# Side-chain swaps in a nanobody against a Nocardioides regulator

The target is a helix-turn-helix transcriptional regulator from Nocardioides.

Target sequence: MPETAPPTTPQASSTGAPTDGSTASTLALSAREAQVIGLIVQGLSNDEIAATVFLSINSVKTYIRTAYRKIGVTRRAQAVVWGMTHGFAPDQGNGSRPD

Starting nanobody (VHH): QLQLVESGGGLVQPGGSLRLSCAASGFIFDIFKHAWVRQPHGKGLEYIATISLDGSRTWYSDSVKGRFTISRDNAKNTLYLQMNSLKPEDTAMYYCARLAFRGKKLELSYKGQGTQVTVSS

The two are predicted to dock like this:
């Protein structure tokens, strides 16, 4: 499924930055694994990830399995917690988003 | 500290070209979609182009399609906009933007300070 248009009206917002952002290394996650973990942290399902990065769902599942092994988790919720504490969070720097 | 810093704007004649750059720092650039948005004076923000995480897929608004090209270099944490065949109606402040999903909805999560593009004879 092709990438769709952005939201209908952009709204200005700012978000908190990851510290130094250097989590995709040769000892850690590949670029694809990092992208998949980032989208998991952003709340996407495997099908939505596949559509977003233009991979088959089986490829996405493989990247998830290898990423989970590398970061030491076995459950999706654990991966979200890991990503939120390792620079993958999409948080605003001066929170105008009350969530 | 998260930053998106745009550069490359300026005054150009109709039919001319400019290339905008956006330097990203303080976050993992590769894991987000990015966009260029613009704001003509006294008007609201308008999405003009978006780009997928790896740069392989793009979207353009009808107003710029065929004239503008968005690209990204993930190794350099940089987003680009090549603007050709510029028209007076392209005059606006141009912002680099980071997009992120929140509850399945793609939203603008951060916007830089912008760079002015003025197309006038």
């Amino acid at each position: 499924m092709p990438e769709t248009a952005p939201p209908t009206t952009p709204q200005a917002s700012s978000t908190g930055a990851p510290t130094d952002g250097s989590t995709a290394s040769t000892l850690a996650l590949s670029a694809r694994e990092a992208q998949v973990i980032g989208l998991i942290v952003q709340g996407l399902s495997n099908d939505e990830i596949a559509a977003t990065v233009f991979l088959s769902i089986n490829s996405v599942k493989t990247y998830i399995r290898t990423a989970y092994r590398k970061i030491g988790v076995t459950r999706r919720a654990q991966a979200v917690v890991w990503g939120m504490t390792h620079g993958f969070a999409p948080d605003q720097g001066n929170g105008s988003r009350p969530d | 500290q998260l930053q998106l810093v745009e550069s490359g704007g300026g005054l150009v004649q109709p039919g001319g070209s400019l290339r905008l750059s956006c330097a990203a720092s303080g976050f993992i650039f590769d894991i987000f979609k990015h966009a260029w948005v613009r704001q003509p004076h006294g008007k609201g923000l308008e999405y003009i182009a978006t780009i997928s995480l790896d740069g392989s897929r793009t979207w353009y608004s009808d107003s710029v399609k065929g004239r503008f090209t968005i690209s990204r270099d993930n190794a350099k944490n940089t987003l680009y906009l090549q603007m050709n065949s510029l028209k007076p109606e392209d005059t606006a402040m141009y912002y680099c933007a980071r997009l992120a999903f929140r509850g399945k909805k793609l939203e603008l999560s951060y916007k830089g300070q912008g760079t002015q593009v003025t197309v006038s004879s």

Every structure and outcome here is a computed prediction, with no assay behind it.

## Step 1: L53M

L53M is predicted to be unfavorable for binding. The binder's Leu53 rests against Gln35 and Leu39 on a target helix. Methionine reaches the same residues, but elsewhere target Gln42 loses its backbone hydrogen bond with binder Ile31 and its contact with binder Phe32. The longer side chain may nudge the neighboring loop out of place.

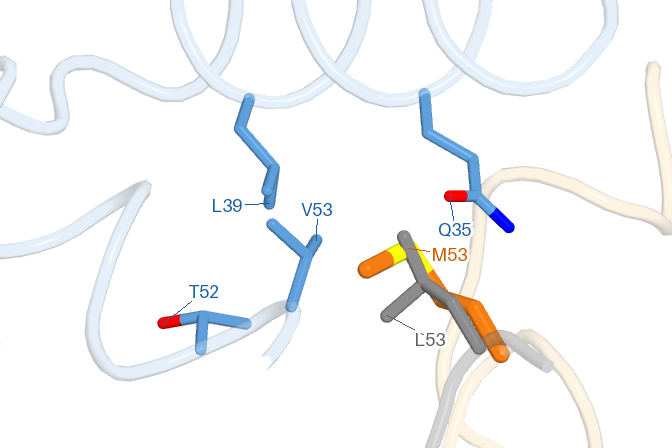
L53M, with the old side chain in gray, the new one in orange, and target Gln35, Leu39, Thr52 and Val53 in blue. Throughout, dashed lines are the polar contacts of just the one model drawn; the discussion ignores those that don't recur across predictions.

## Step 2: S52Y

It would seem that S52Y leaves predicted affinity much lower. The binder's small Ser52 only grazes target Phe54, and with tyrosine the nanobody cannot be placed reliably. The ring may be awkward to accommodate here.

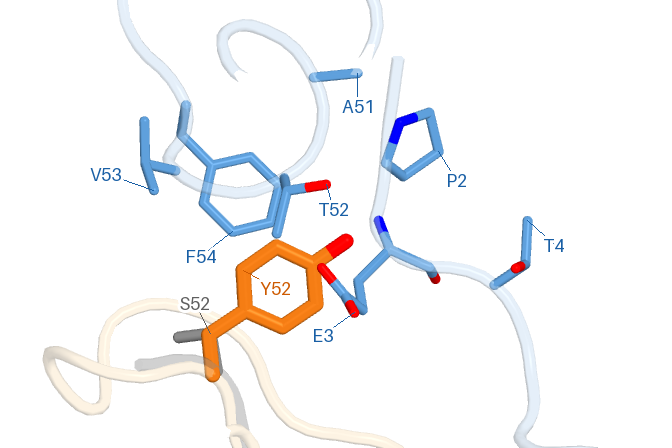
S52Y overlaid on the earlier pose, near target Thr52, Val53 and Phe54.

## Step 3: F101Q

The computed consequence of F101Q is greatly weakened binding. Binder Phe101 lies against target Leu39, Leu44 and Thr52 and makes a backbone hydrogen bond to Gln42. The glutamine variant has no dependable binding mode, plausibly because a polar amide covers this largely nonpolar patch poorly.

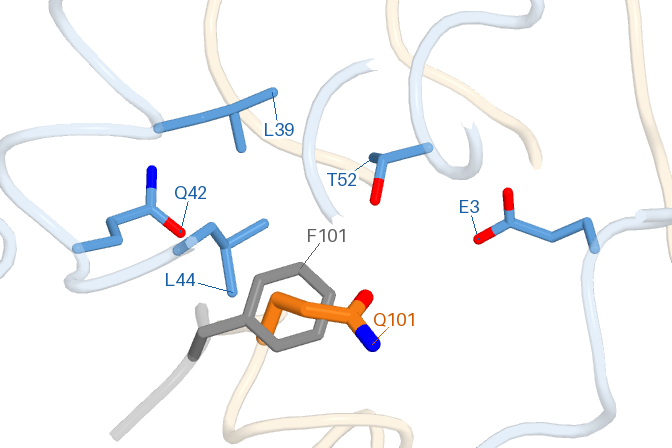
F101Q overlaid on the earlier pose, among target Leu39, Gln42, Leu44 and Thr52.

## Step 4: R102K

Introduced into the binder, R102K compromises the expected affinity. Arg102 has no persistent partner on the target, and lysine keeps its charge, yet the variant's placement becomes uncertain. The contacts do not explain the loss.

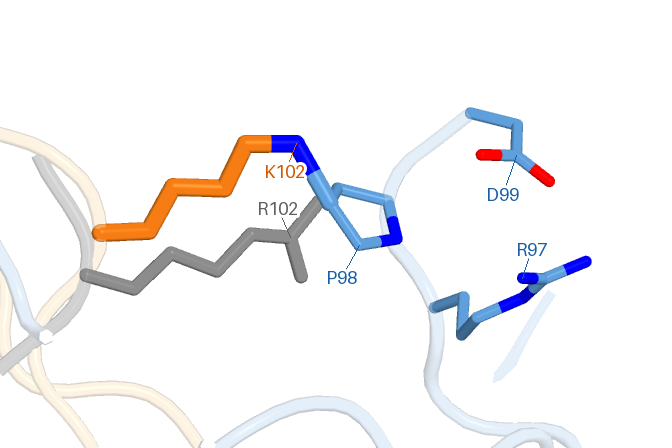
R102K beside target Arg97, Pro98 and Asp99.

## Step 5: W59V

In the W59V variant, the modelled interaction with the target is strengthened. Neither tryptophan nor valine at binder position 59 keeps a consistent hold on the target. The nanobody does shift, so removing the bulky indole may help indirectly. This variant replaces the starting design as the incumbent.

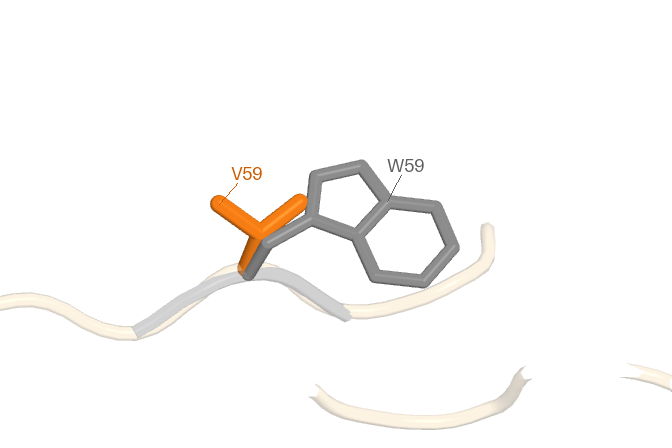
W59V, with the old binder overlaid on the new pose and no target residue near enough to draw.

## Step 6: R57H

According to the prediction, the R57H variant binds better than the incumbent. Binder residue 57 leans on target Phe54 before and after, while the pose adjusts. A compact imidazole may suit that aromatic ring better than a long, flexible arginine does. The swap is carried forward with W59V.

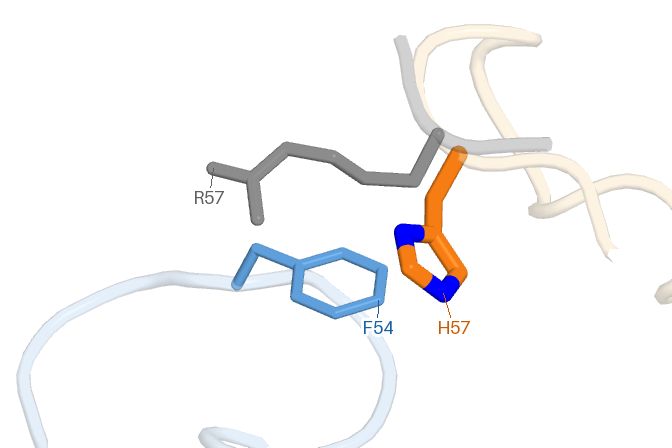
R57H next to target Phe54.

## Step 7: D30N

D30N is favorable for predicted binding. The binder's Asn30 keeps the backbone hydrogen bond that Asp30 makes to target Gln35, and the nanobody moves again. Shedding a negative charge at nearly constant size may make this position easier to bury, though no new contact accounts for the gain. The incumbent now carries W59V, R57H and D30N.

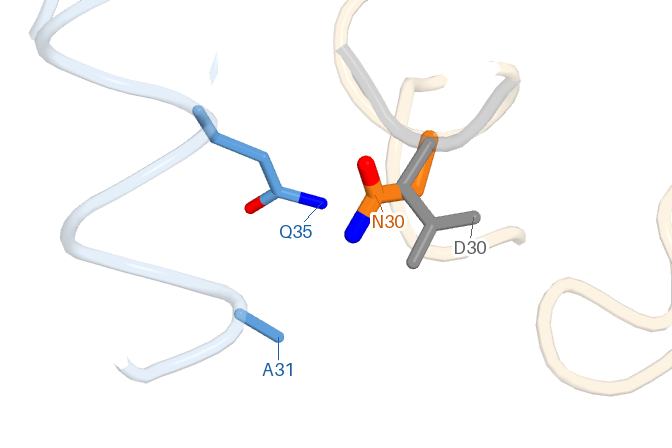
D30N beside target Ala31 and Gln35.

## Step 8: I31L

I31L appears to leave computed affinity far lower. Binder Ile31 nestles among target Ala34, Gln35, Gly38 and Phe88, with a backbone hydrogen bond to Gln42. Leucine loses both that bond and the Gly38 contact, in a shifted pose where binder Arg98 meets target Pro90. Since the side chains are isomers, shape probably matters here as well as hydrophobicity.

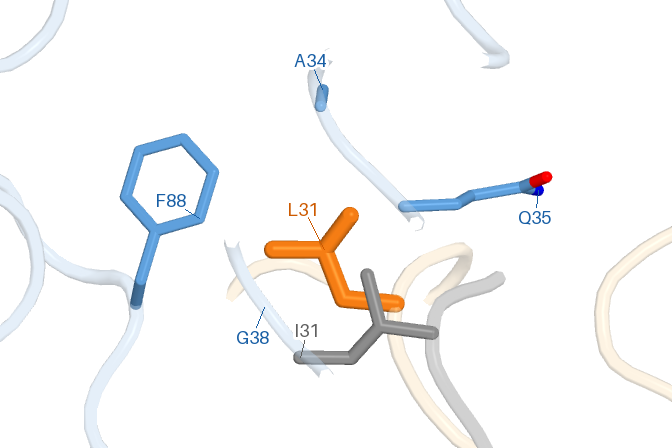
I31L among target Ala34, Gln35, Gly38 and Phe88.

## Step 9: D54Y

The predicted consequence of D54Y is much weaker binding. The binder's Asp54 forms a salt bridge with the target's Arg32. Tyrosine lies against that arginine and target Gln35, but neutral packing apparently cannot replace the charge pair.

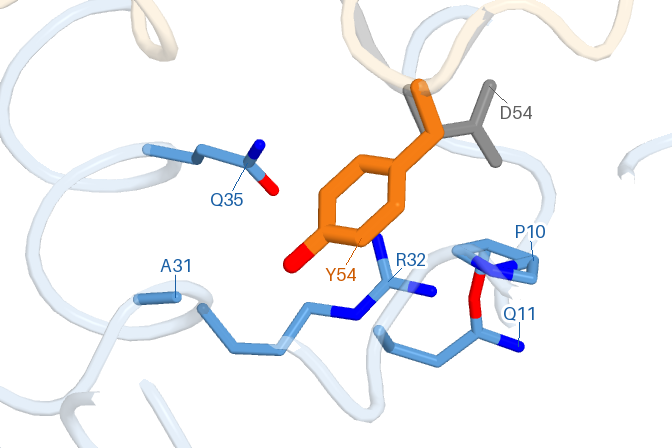
D54Y near target Ala31, Arg32 and Gln35, with the old binder overlaid on the new pose.

## Step 10: H57I

Placed in the binder, H57I severely compromises modelled affinity. Isoleucine still touches target Phe54, as histidine does, but the salt bridge from binder Asp54 to target Arg32 disappears. A beta-branched residue may disturb the binder loop that presents the aspartate.

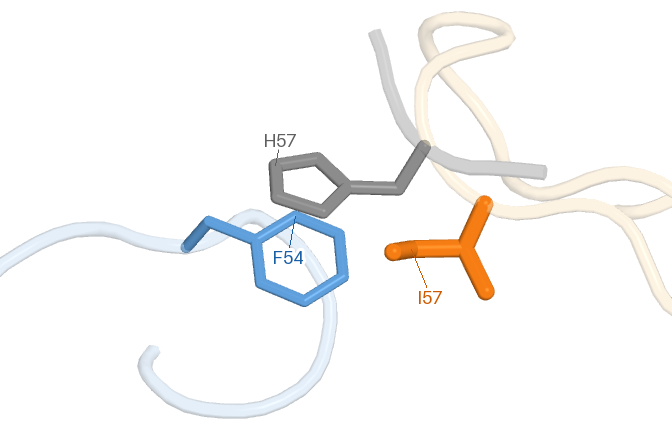
H57I beside target Phe54.

## Step 11: L53N

In the L53N variant, the predicted interaction is sharply weakened. Leucine at binder position 53 covers target Gln35 and Leu39, whereas asparagine yields no trustworthy arrangement of the complex. The side chains branch alike, which suggests that this site needs leucine's nonpolar surface.

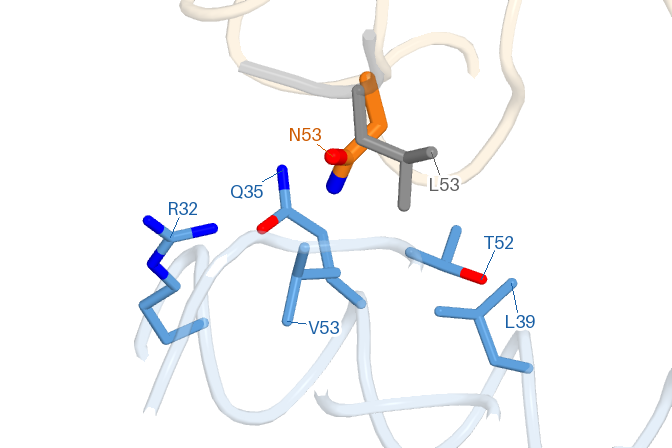
L53N overlaid on the earlier pose, near target Arg32, Gln35 and Leu39.

## Step 12: H57T

The prediction has the H57T variant binding far worse than the incumbent. Threonine keeps the contact with target Phe54, and this time no salt bridge is lost, so the contacts leave the drop unexplained. Like isoleucine, it is beta-branched and has no flat face to offer the phenyl ring, which may be their shared problem.

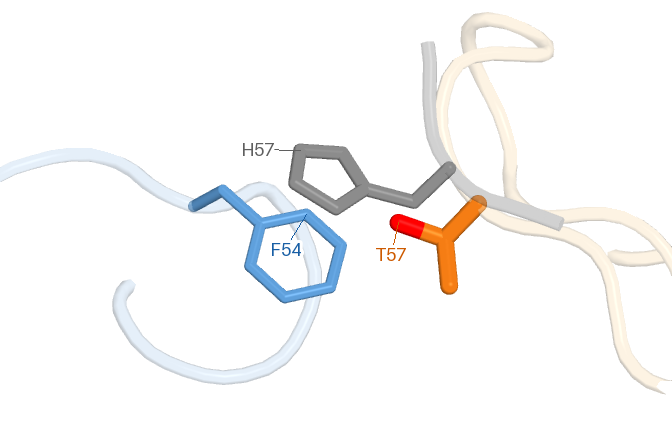
H57T alongside target Phe54.

## Step 13: A100P

A100P is computed to be strongly unfavorable for binding. Binder Ala100 merely brushes target Gln42 and Pro90, and the proline variant finds no convincing placement. Proline restricts the backbone and removes its amide hydrogen, so it may distort the binder loop right beside Phe101.

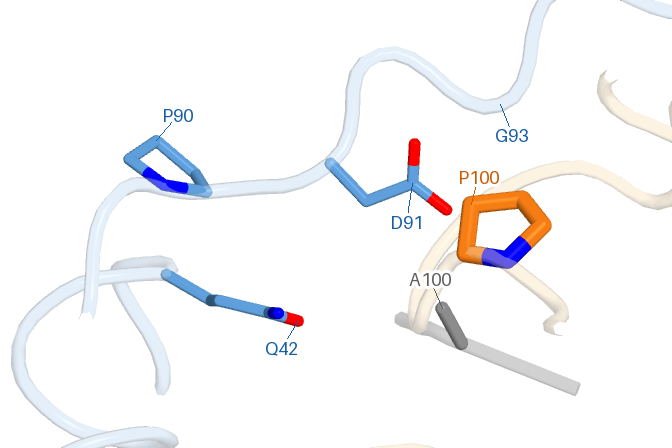
A100P near target Gln42, Pro90 and Asp91.

## Step 14: S52Y

It would seem that S52Y, now made on the updated incumbent, leaves predicted affinity lower. Tyrosine makes real contact with target Phe54, which serine only skims, but binder Phe101 loses touch with target Thr52. With losses in both backgrounds, the extra bulk probably costs more than it brings.

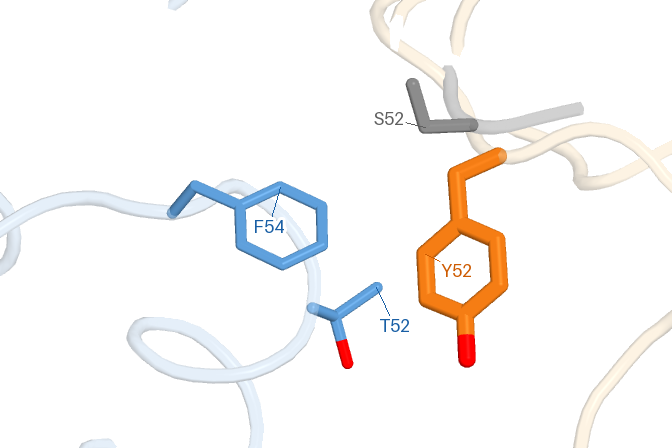
S52Y with target Thr52 and Phe54.

## Step 15: H57D

The expected consequence of H57D is weakened binding. Aspartate stays against target Phe54, but a carboxylate is presumably a poorer partner for an aromatic face than histidine is. The loss is milder than with isoleucine or threonine, consistent with an added penalty for beta-branching.

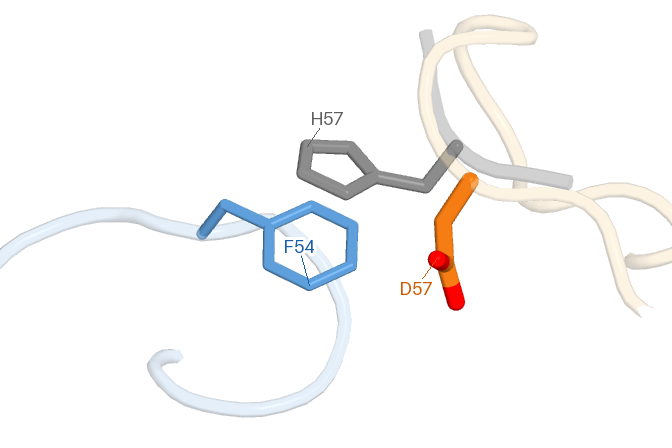
H57D next to target Phe54.

## Step 16: I31T

Introduced into the binder, I31T gives reduced predicted affinity. Threonine retains isoleucine's contacts with target Ala34, Gln35 and Phe88 and the backbone hydrogen bond to Gln42, but no longer reaches Gly38. Sharing isoleucine's branching may be why it suffers less than leucine, despite being shorter and more polar.

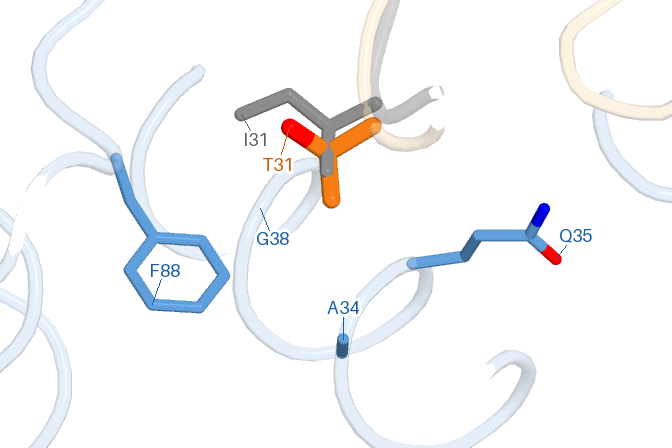
I31T among target Ala34, Gln35, Gly38 and Phe88.

## Step 17: F101M

In the F101M variant, the computed interaction is greatly weakened. Methionine keeps the contact with target Leu44 and the backbone hydrogen bond to Gln42, but gives up Leu39 and Thr52. Binder Lys104 also stops resting on target Glu48, while binder Leu2 picks up target Gln92. Taken with the glutamine result, this suggests the patch needs the breadth of a ring.

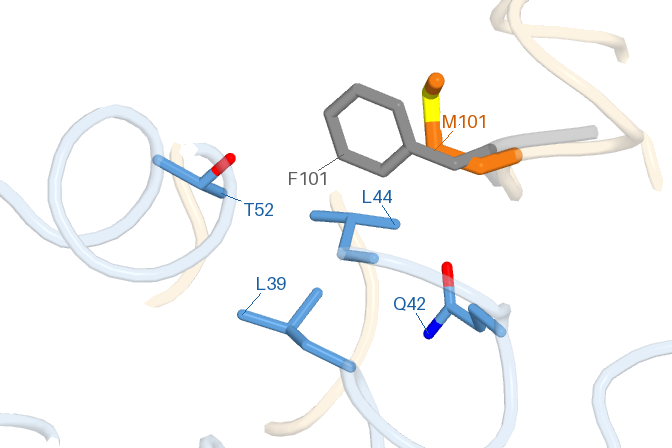
F101M with target Leu39, Gln42, Leu44 and Thr52.

## Step 18: I31W

According to the prediction, the I31W variant binds far worse than the incumbent. Isoleucine fits against the target helix at Ala34, Gln35 and Gly38, next to Phe88, while tryptophan leaves the binding geometry unresolved. The indole is probably too large for that hollow.

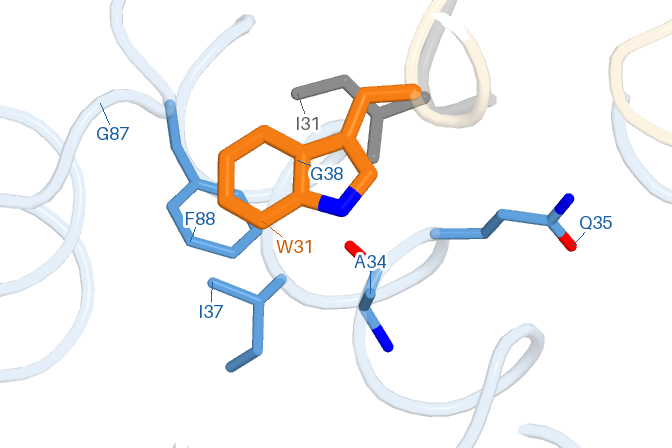
I31W overlaid on the earlier pose, near target Ala34, Gln35, Gly38 and Phe88.

## The final design and what the target wants

The best design carries D30N, R57H and W59V. It has a confidently modelled interface and is predicted to bind far better than the starting nanobody.

Final sequence: QLQLVESGGGLVQPGGSLRLSCAASGFIFNIFKHAWVRQPHGKGLEYIATISLDGSHTVYSDSVKGRFTISRDNAKNTLYLQMNSLKPEDTAMYYCARLAFRGKKLELSYKGQGTQVTVSS

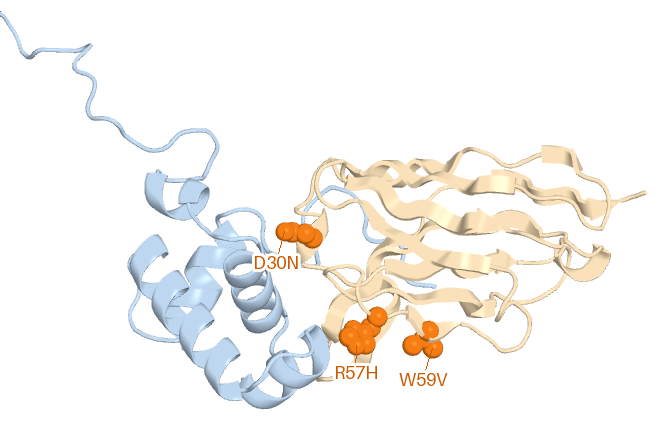
The whole final complex, with the target in pale blue, the binder in pale orange, and the side chains changed by D30N, R57H and W59V as orange spheres.

The predictions favor closely fitted hydrophobic side chains along the target helix from Ala34 to Gln42. The binder does best with isoleucine at 31 over target Gly38, leucine at 53 against target Gln35 and Leu39, and phenylalanine at 101 across target Leu39, Leu44 and Thr52. Binder residues 31 and 101 also make backbone hydrogen bonds to target Gln42. Binder Ile28, Phe32 and Lys104 extend the interface, the last through a salt bridge to target Glu48, though no swap tests them.

Around that core, the favored binder has aspartate at 54 to pair with target Arg32, histidine at 57 against target Phe54, neutral asparagine at 30, and valine in place of tryptophan at 59. On the binder, the predictions argue against tyrosine's bulk at 52, proline at 100, losing the charge at 54, and beta-branched or acidic residues at 57. They also disfavor reshaping positions 31, 53 and 101, where even the conservative swaps tried lower the expected affinity.